# Fitting a minibinder to a TetR helical surface

The C-terminal domain-containing TetR family transcriptional regulator from Brachybacterium poses a problem of mixed chemistry. At this site, nonpolar side chains that favor burial lie beside charged ones that need water or a polar partner. An 86-residue helical minibinder has to accommodate both.

Target sequence: MKALAAEADVPPSSMLYTMPSHAVARDRALEAIAPAIHQRISGLPAEPPAEGPERARMLLEALLALGAERRLEASVLQVLSASALTEPGLQPIWREVDGTIRDVCAQALRAQSVRGDLVALDHLHTVMAGLTAQLMNRGEGRSSRWADAVLERELAR

Starting binder: SDDDDDMTEEEKLAAELFKDIFGVEPKDYYKSDGGREFREEVKKAKEDGDDDKAKEIEEEFDNRLKNFFDLALDAAKDVLDEIDNN

Predicted complex (target, then binder):
């Protein structure tokens, strides 16, 4: 049996009584994981071989939380964005990841010959964030047809 | 459980941190709602008769979970070390 509890006369899960320590550890885990997510998103522009509208489609589809790999990344993104609301130390990390997502949106617009249109960029960035959040919130993994339809409308302009 | 008795303090905290981010402990993720798409992809590959693809999907899944757990473990070790030093 572990000596920790006997030596300290403290329950085996004594660190769970320290809410600030747990929150700090969670923030540290997010800080450790976020670079991998950032690197993945930063790499997306190099993946599509296509040009023009097909490139835009491939870039935006790669951002969505579709398929098995994206669920893990979307989980981290959702927790990070929510935690950054109340944890100042996480705000720069979230802004960096979110800014990279915005950069992918800008490249999708550029592939559609849209440059320097900040309103179009803010619109697309917002739509993609909402699609990702709602795909995570649907819970049971129902069809993504509604998200595909939204994306198709964005690509058709 | 017997698994809890075999885990280090750092591993127990890392599992809790993983659960905070992903909703369940690493050992339970595949069966959880978060693992549904992995299970569906494996099932589809097996229905297509492509057992090699099914194995590749499972191995990639396990590797990704292990990588995320290892990062949580590093964070847990750092925090526990700081508590001991403060």
């Amino acid at each position: 049996m572990k000596a920790l509890a006997a030596e300290a006369d403290v329950p085996p899960s004594s660190m769970l009584y320290t809410m600030p320590s747990h929150a700090v550890a969670r923030d540290r885990a997010l800080e450790a994981i976020a670079p991998a997510i950032h690197q993945r998103i930063s790499g997306l522009p190099a993946e599509p071989p296509a040009e023009g509208p097909e490139r835009a489609r491939m870039l935006l589809e790669a951002l969505l939380a579709l398929g098995a790999e994206r669920r893990l990344e979307a989980s981290v993104l959702q927790v990070l964005s929510a935690s950054a609301l109340t944890e100042p130390g996480l705000q720069p990390i979230w802004r960096e990841v979110d800014g990279t997502i915005r950069d992918v949106c800008a490249q999708a617009l550029r592939a559609q010959s849209v440059r320097g249109d900040l309103v179009a960029l803010d619109h697309l960035h917002t739509v993609m964030a909402g699609l990702t959040a709602q795909l995570m919130n649907r819970g049971e993994g129902r069809s993504s047809r509604w998200a595909d339809a939204v994306l198709e409308r964005e690509l058709a302009r | 459980s017997d698994d809890d008795d075999d885990m280090t303090e750092e591993e127990k905290l890392a599992a809790e941190l993983f659960k905070d981010i992903f909703g369940v402990e690493p050992k339970d993720y595949y069966k959880s709602d978060g693992g549904r798409e992995f299970r569906e992809e494996v099932k589809k590959a097996k229905e297509d008769g492509d057992d090699d693809k099914a194995k590749e999907i499972e191995e990639e899944f396990d590797n990704r979970l292990k990588n995320f757990f290892d990062l949580a473990l590093d964070a847990a070790k750092d925090v526990l070390d700081e508590i001991d030093n403060n």

At the start, binder I21 and F22 in helix 1 and F68 in helix 4 cover a nonpolar patch that includes target L30, I33, L72 and V76. Around it, binder D20 hydrogen-bonds to target H22, and binder E82 pairs with target R28.

Every structure and binding outcome here is computed, and none is measured. Each trial edits the best binder so far, called the working design.

## 1. Positions 38, 68 and 79

If F to Q at position 38, F to M at 68 and V to L at 79 are tested, the result should come out far behind the starting design. Binder F38 has no stable contact beforehand, while F68 rests against target I33, I37 and L72, and binder V79 against target V24, A25 and R28. The variant cannot be placed reliably, so disturbed packing is only a guess.

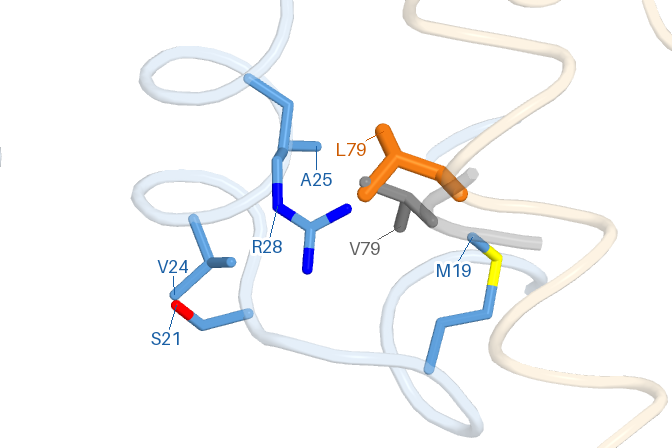
V to L at 79 near target V24, A25 and R28, with the old side chain gray, the new one orange and target residues blue. Here and below, any dashes link polar atoms that lie close in one sampled model; only those that persist from model to model count as bonds in the text.

## 2. Positions 17 and 83

After L to I at position 17 and I to E at 83, predicted affinity is higher. Binder I17 keeps target A25 and R26 but gives up A29. Near the end of helix 4, E83 hydrogen-bonds to target S21, which isoleucine only grazed. A polar partner for that hydroxyl may explain the gain, though neither edit is tested alone. Both carry forward.

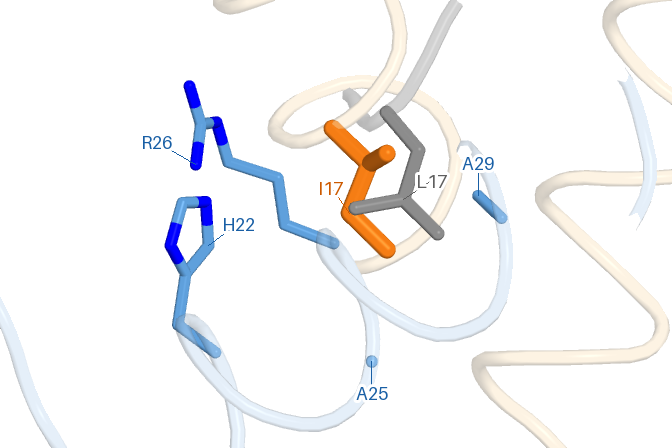
L to I at 17, with target H22, A25, R26 and A29.

## 3. Positions 16 and 64

I'd call E to S at position 16 with R to L at 64 neutral for predicted binding. Binder S16 gains a hydrogen bond to target H22. Leucine at 64 lies against target E69 and L72, losing arginine's salt bridge to target E73 but also its closeness to the positive target R70. These effects may cancel, and the working design stays.

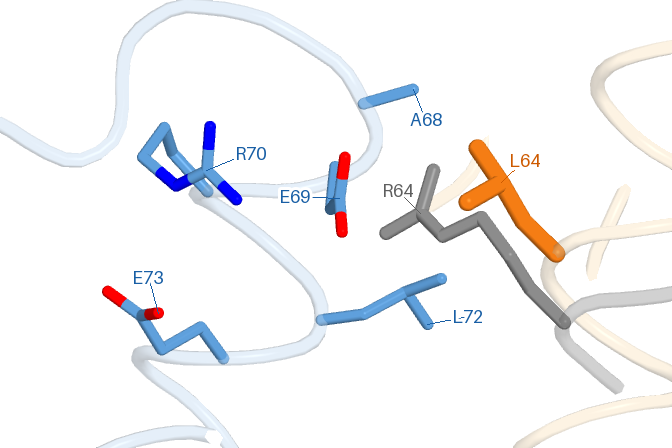
R to L at 64, with target E69, R70, L72 and E73.

## 4. Positions 22, 64 and 68

Edited by F to Y at position 22, R to K at 64 and F to W at 68, the binder is expected to bind far less strongly. Binder Y22 loses target V76, and W68 keeps target I33 but loses L72 and V76. Binder K64 moves its salt bridge from target E73 to E69. The larger, more polar rings probably fit the nonpolar patch poorly.

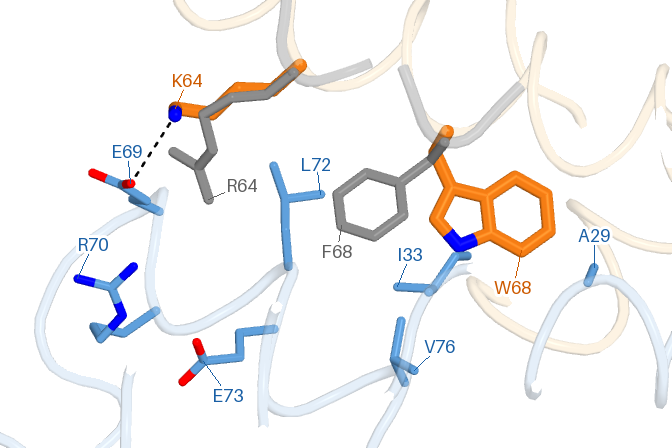
F to W at 68 and R to K at 64, with target I33, E69, L72, E73 and V76.

## 5. Positions 17, 68 and 83

With I to L at position 17, F to H at 68 and E to R at 83, the design should fall far behind the working design. No dependable bound structure emerges. Leucine at 17 was tolerated at the start, so suspicion falls on polar histidine facing target I33, L72 and V76, or on replacing the glutamate that bonded to target S21.

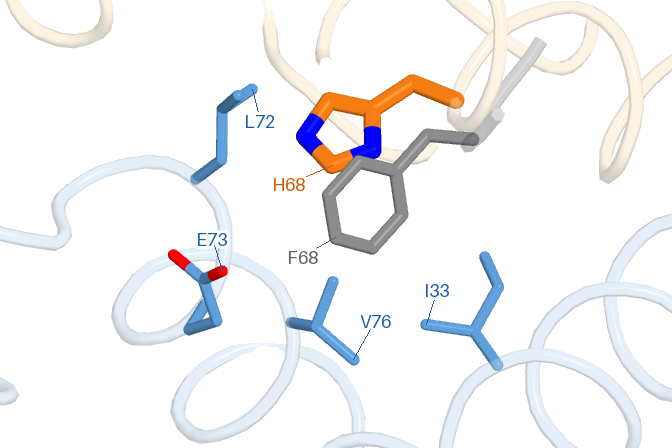
F to H at 68, overlaid on the earlier pose, with target I33, L72 and V76.

## 6. Positions 17, 64 and 71

After I to L at position 17, R to V at 64 and L to K at 71, modelled affinity is much lower. Binder L17 keeps the same neighbors, while V64 loses the bridge to target E73. Binder K71 loses target A32 and puts a charge near target I33, a plausible penalty. Elsewhere, binder I21 leaves target L30, and the hydrogen bond to target S21 disappears.

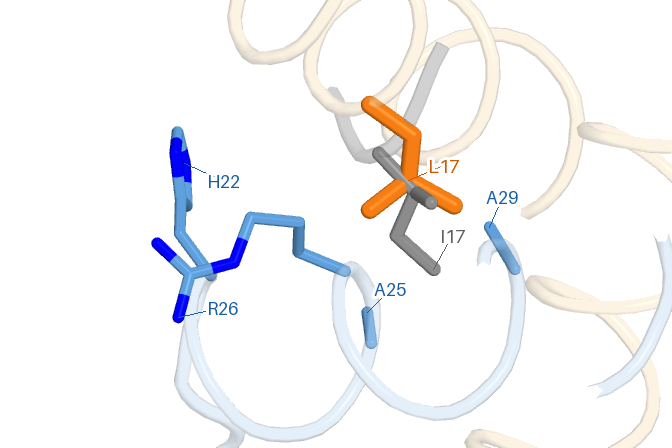
I to L at 17, with target H22, A25, R26 and A29.

## 7. Positions 16 and 20

I'd call E to Q at position 16 with D to N at 20 a heavy loser for predicted binding. Binder residue 16 only skims target H22 either way. Binder D20 hydrogen-bonds to that histidine and lies against target R26, whereas N20 hardly reaches either. Both edits remove a charge while roughly preserving shape, suggesting that this part of the target prefers an acidic partner.

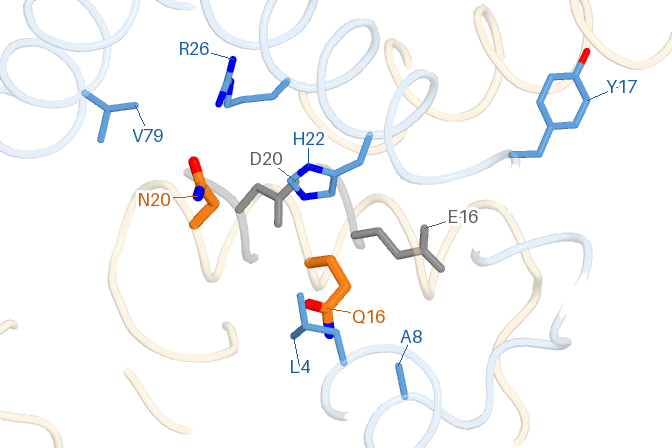
D to N at 20 and E to Q at 16, with target H22, R26 and V79.

## 8. Positions 79 and 83

With V to E at position 79 and E to L at 83, the binder is predicted to bind less strongly. Binder E79 gains a salt bridge to target R28, while L83 touches target S21 without hydrogen-bonding. The new ion pair may not repay the lost bond and the cost of placing a carboxylate against nonpolar target V24 and A25.

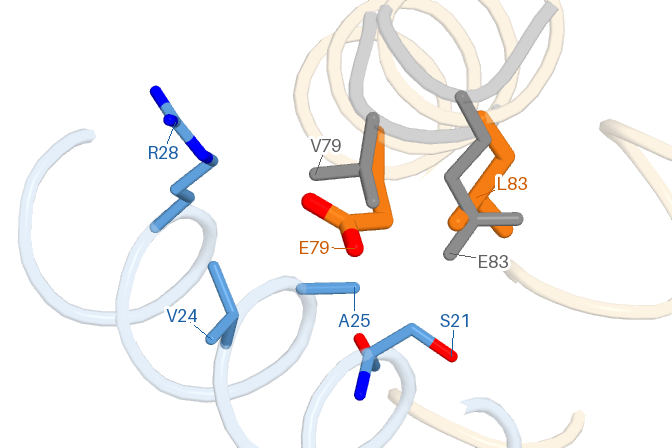
V to E at 79 and E to L at 83, with target S21, V24, A25 and R28.

## 9. Positions 60, 63 and 84

If E to R at position 60, N to D at 63 and D to E at 84 are tested, the result should come out ahead. Binder residue 60, previously without a stable contact, now forms a salt bridge with target E69. That is the likeliest contributor, since 63 and 84 remain unengaged. Binder E16 and E41 also gain hydrogen bonds, to target H22 and the target A68 backbone respectively. All three edits are kept.

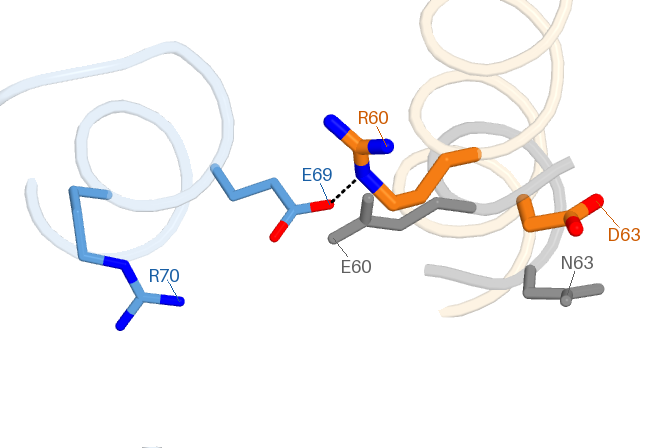
E to R at 60 and N to D at 63, with target E69 and R70.

## 10. Positions 21 and 76

After I to A at position 21 and A to S at 76, computed affinity is far lower. Binder I21 spans target L30, S75, V76 and V79, while binder A76 merely brushes target A25. Alanine is probably too short to fill isoleucine's space, but the variant's placement is too uncertain to confirm this.

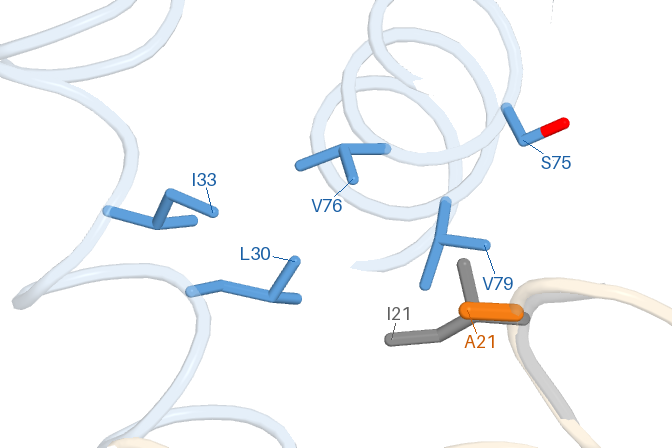
I to A at 21, with target L30, S75, V76 and V79.

## 11. Positions 33, 65 and 83

I'd call D to K at position 33, L to V at 65 and E to W at 83 a losing set for predicted binding. Binder K33 replaces an acid near target E140 and hydrogen-bonds to the target N137 backbone, while binder W83 reaches target M1. However, the shorter V65 loses target L72, and binder E41 loses its bond to target A68. Those losses may outweigh the gains.

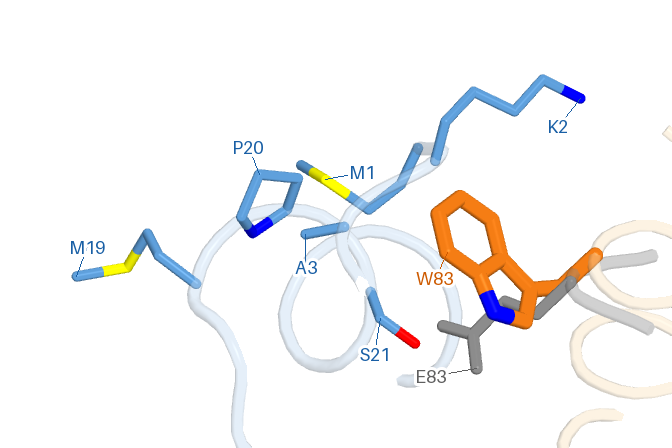
E to W at 83, with target M1, P20 and S21.

## 12. Positions 68, 78 and 82

Given F to L at position 68, D to Q at 78 and E to M at 82, the binder is expected to bind much less strongly. Binder L68 retains target L72 but misses I33 and V76. Uncharged M82 cannot keep the salt bridge to target R28, and binder residue 78 stays marginal. Lost packing and lost charge pairing could both contribute.

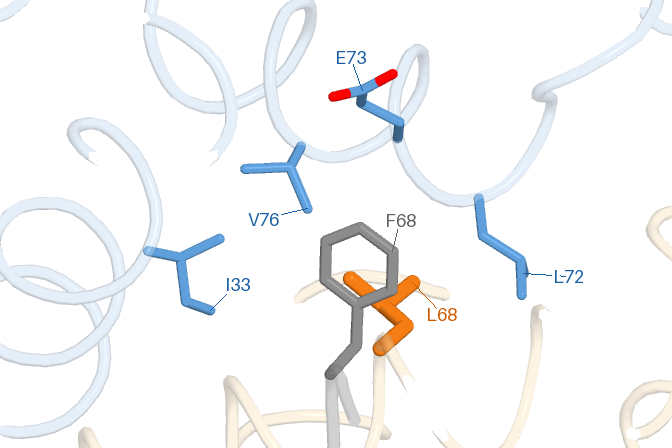
F to L at 68, with target I33, L72 and V76.

## 13. Positions 29, 37 and 75

A design with Y to D at position 29, E to N at 37 and A to K at 75 should come out far behind. Binder D29 loses target L72, binder N37 loses target G67 and A68, and binder K75 loses target A29 while staying beside the positive target R28. Although binder R64 gains a bridge to target E69, binder F68 slips off target L72 and V76, suggesting wider disruption.

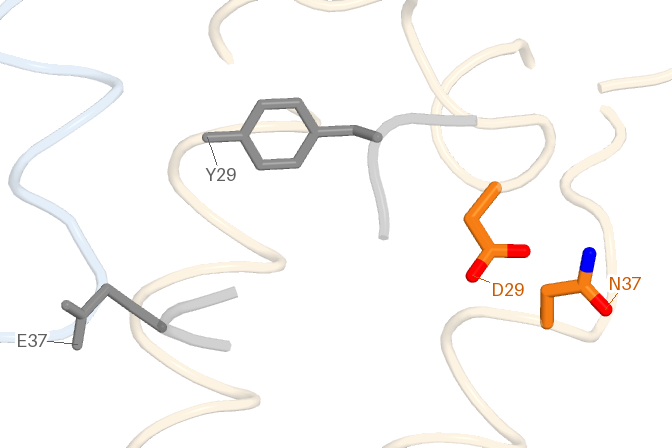
E to N at 37 and Y to D at 29, with the old binder overlaid on the new pose and no target residue near enough to draw.

## 14. Positions 21, 22 and 34

After I to M at position 21, F to W at 22 and G to E at 34, predicted affinity drops sharply. Binder I21 and F22 both meet target S75 and V76 beforehand, while G34 just grazes target R71. Reshaping two adjacent packing residues may spoil their fit, though there is no trustworthy new structure to check.

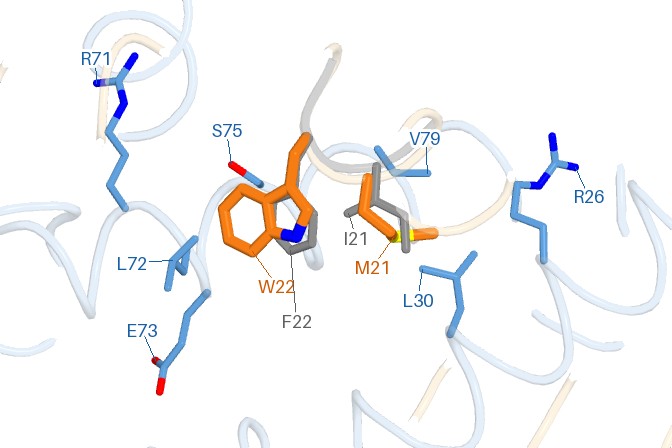
I to M at 21 and F to W at 22, overlaid on the earlier pose, with target L30, L72, S75 and V79.

## 15. Positions 30, 64 and 72

I'd call Y to P at position 30, R to L at 64 and A to I at 72 a winning set for predicted binding. Binder I72 settles against target A29 and I33, where alanine scarcely reached A29. Binder L64 gives up the bridge to target E73 and meets target E69 and L72, while binder residue 30 stays unengaged. The pose shifts, with binder D33 pairing with target R71 and binder E16 losing its packing against target H22.

Since L64 appeared in a neutral trial, the added nonpolar bulk at 72 is an attractive explanation, though proline could act indirectly. All three edits are kept.

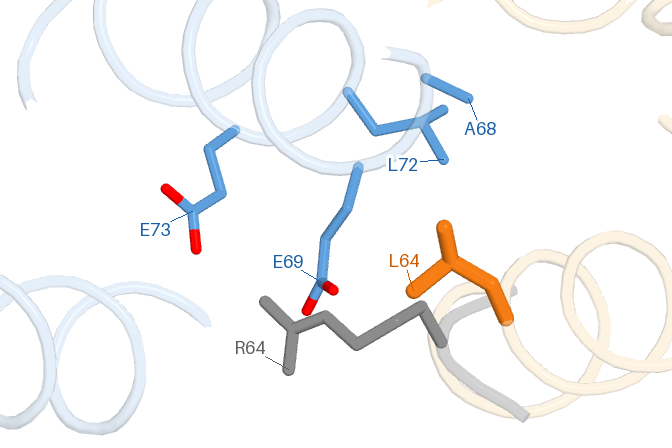
R to L at 64, with target A68, E69, L72 and E73.

## What this target wants

Trial 15 gives the best design, which also carries the edits from trials 2 and 9 and is predicted to bind far better than the start.

Final binder: SDDDDDMTEEEKLAAEIFKDIFGVEPKDYPKSDGGREFREEVKKAKEDGDDDKAKEIEERFDDLLKNFFDLILDAAKDVLDEEENN

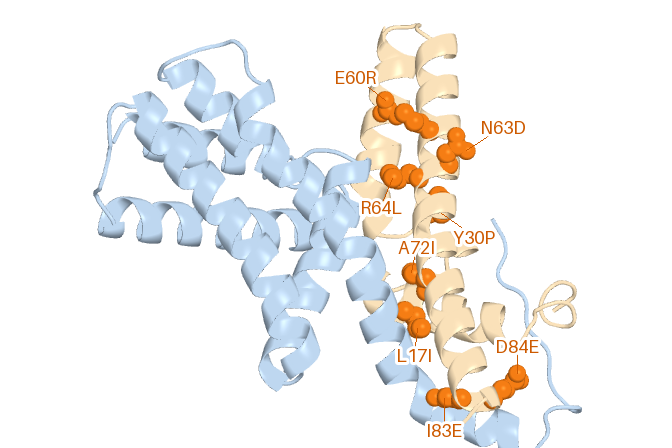
The final complex, with the target pale blue, the binder pale orange and side chains that differ from the start as orange spheres.

The predictions favor a closely fitted nonpolar center, with binder I21, F22 and F68 covering target L30, I33, L72 and V76. Binder Y29, L64, L65, L71 and I72 extend that cover, and compact binder A75 and V79 suit the target helix running from V24 to A29.

Around the rim, they favor complementary polar groups: binder D20 by target H22 and R26, binder D33 by target R71, binder R60 by target E69, binder E82 by target R28 and binder E83 by target S21.

Because the edits come in groups, each preference is an inference. Still, every set that replaces binder I21, F22 or F68 fares far worse. The predictions also argue against neutralizing the acids at binder 16 and 20, adding charge at binder 71, 75 or 79, and giving up central packing for an extra polar contact.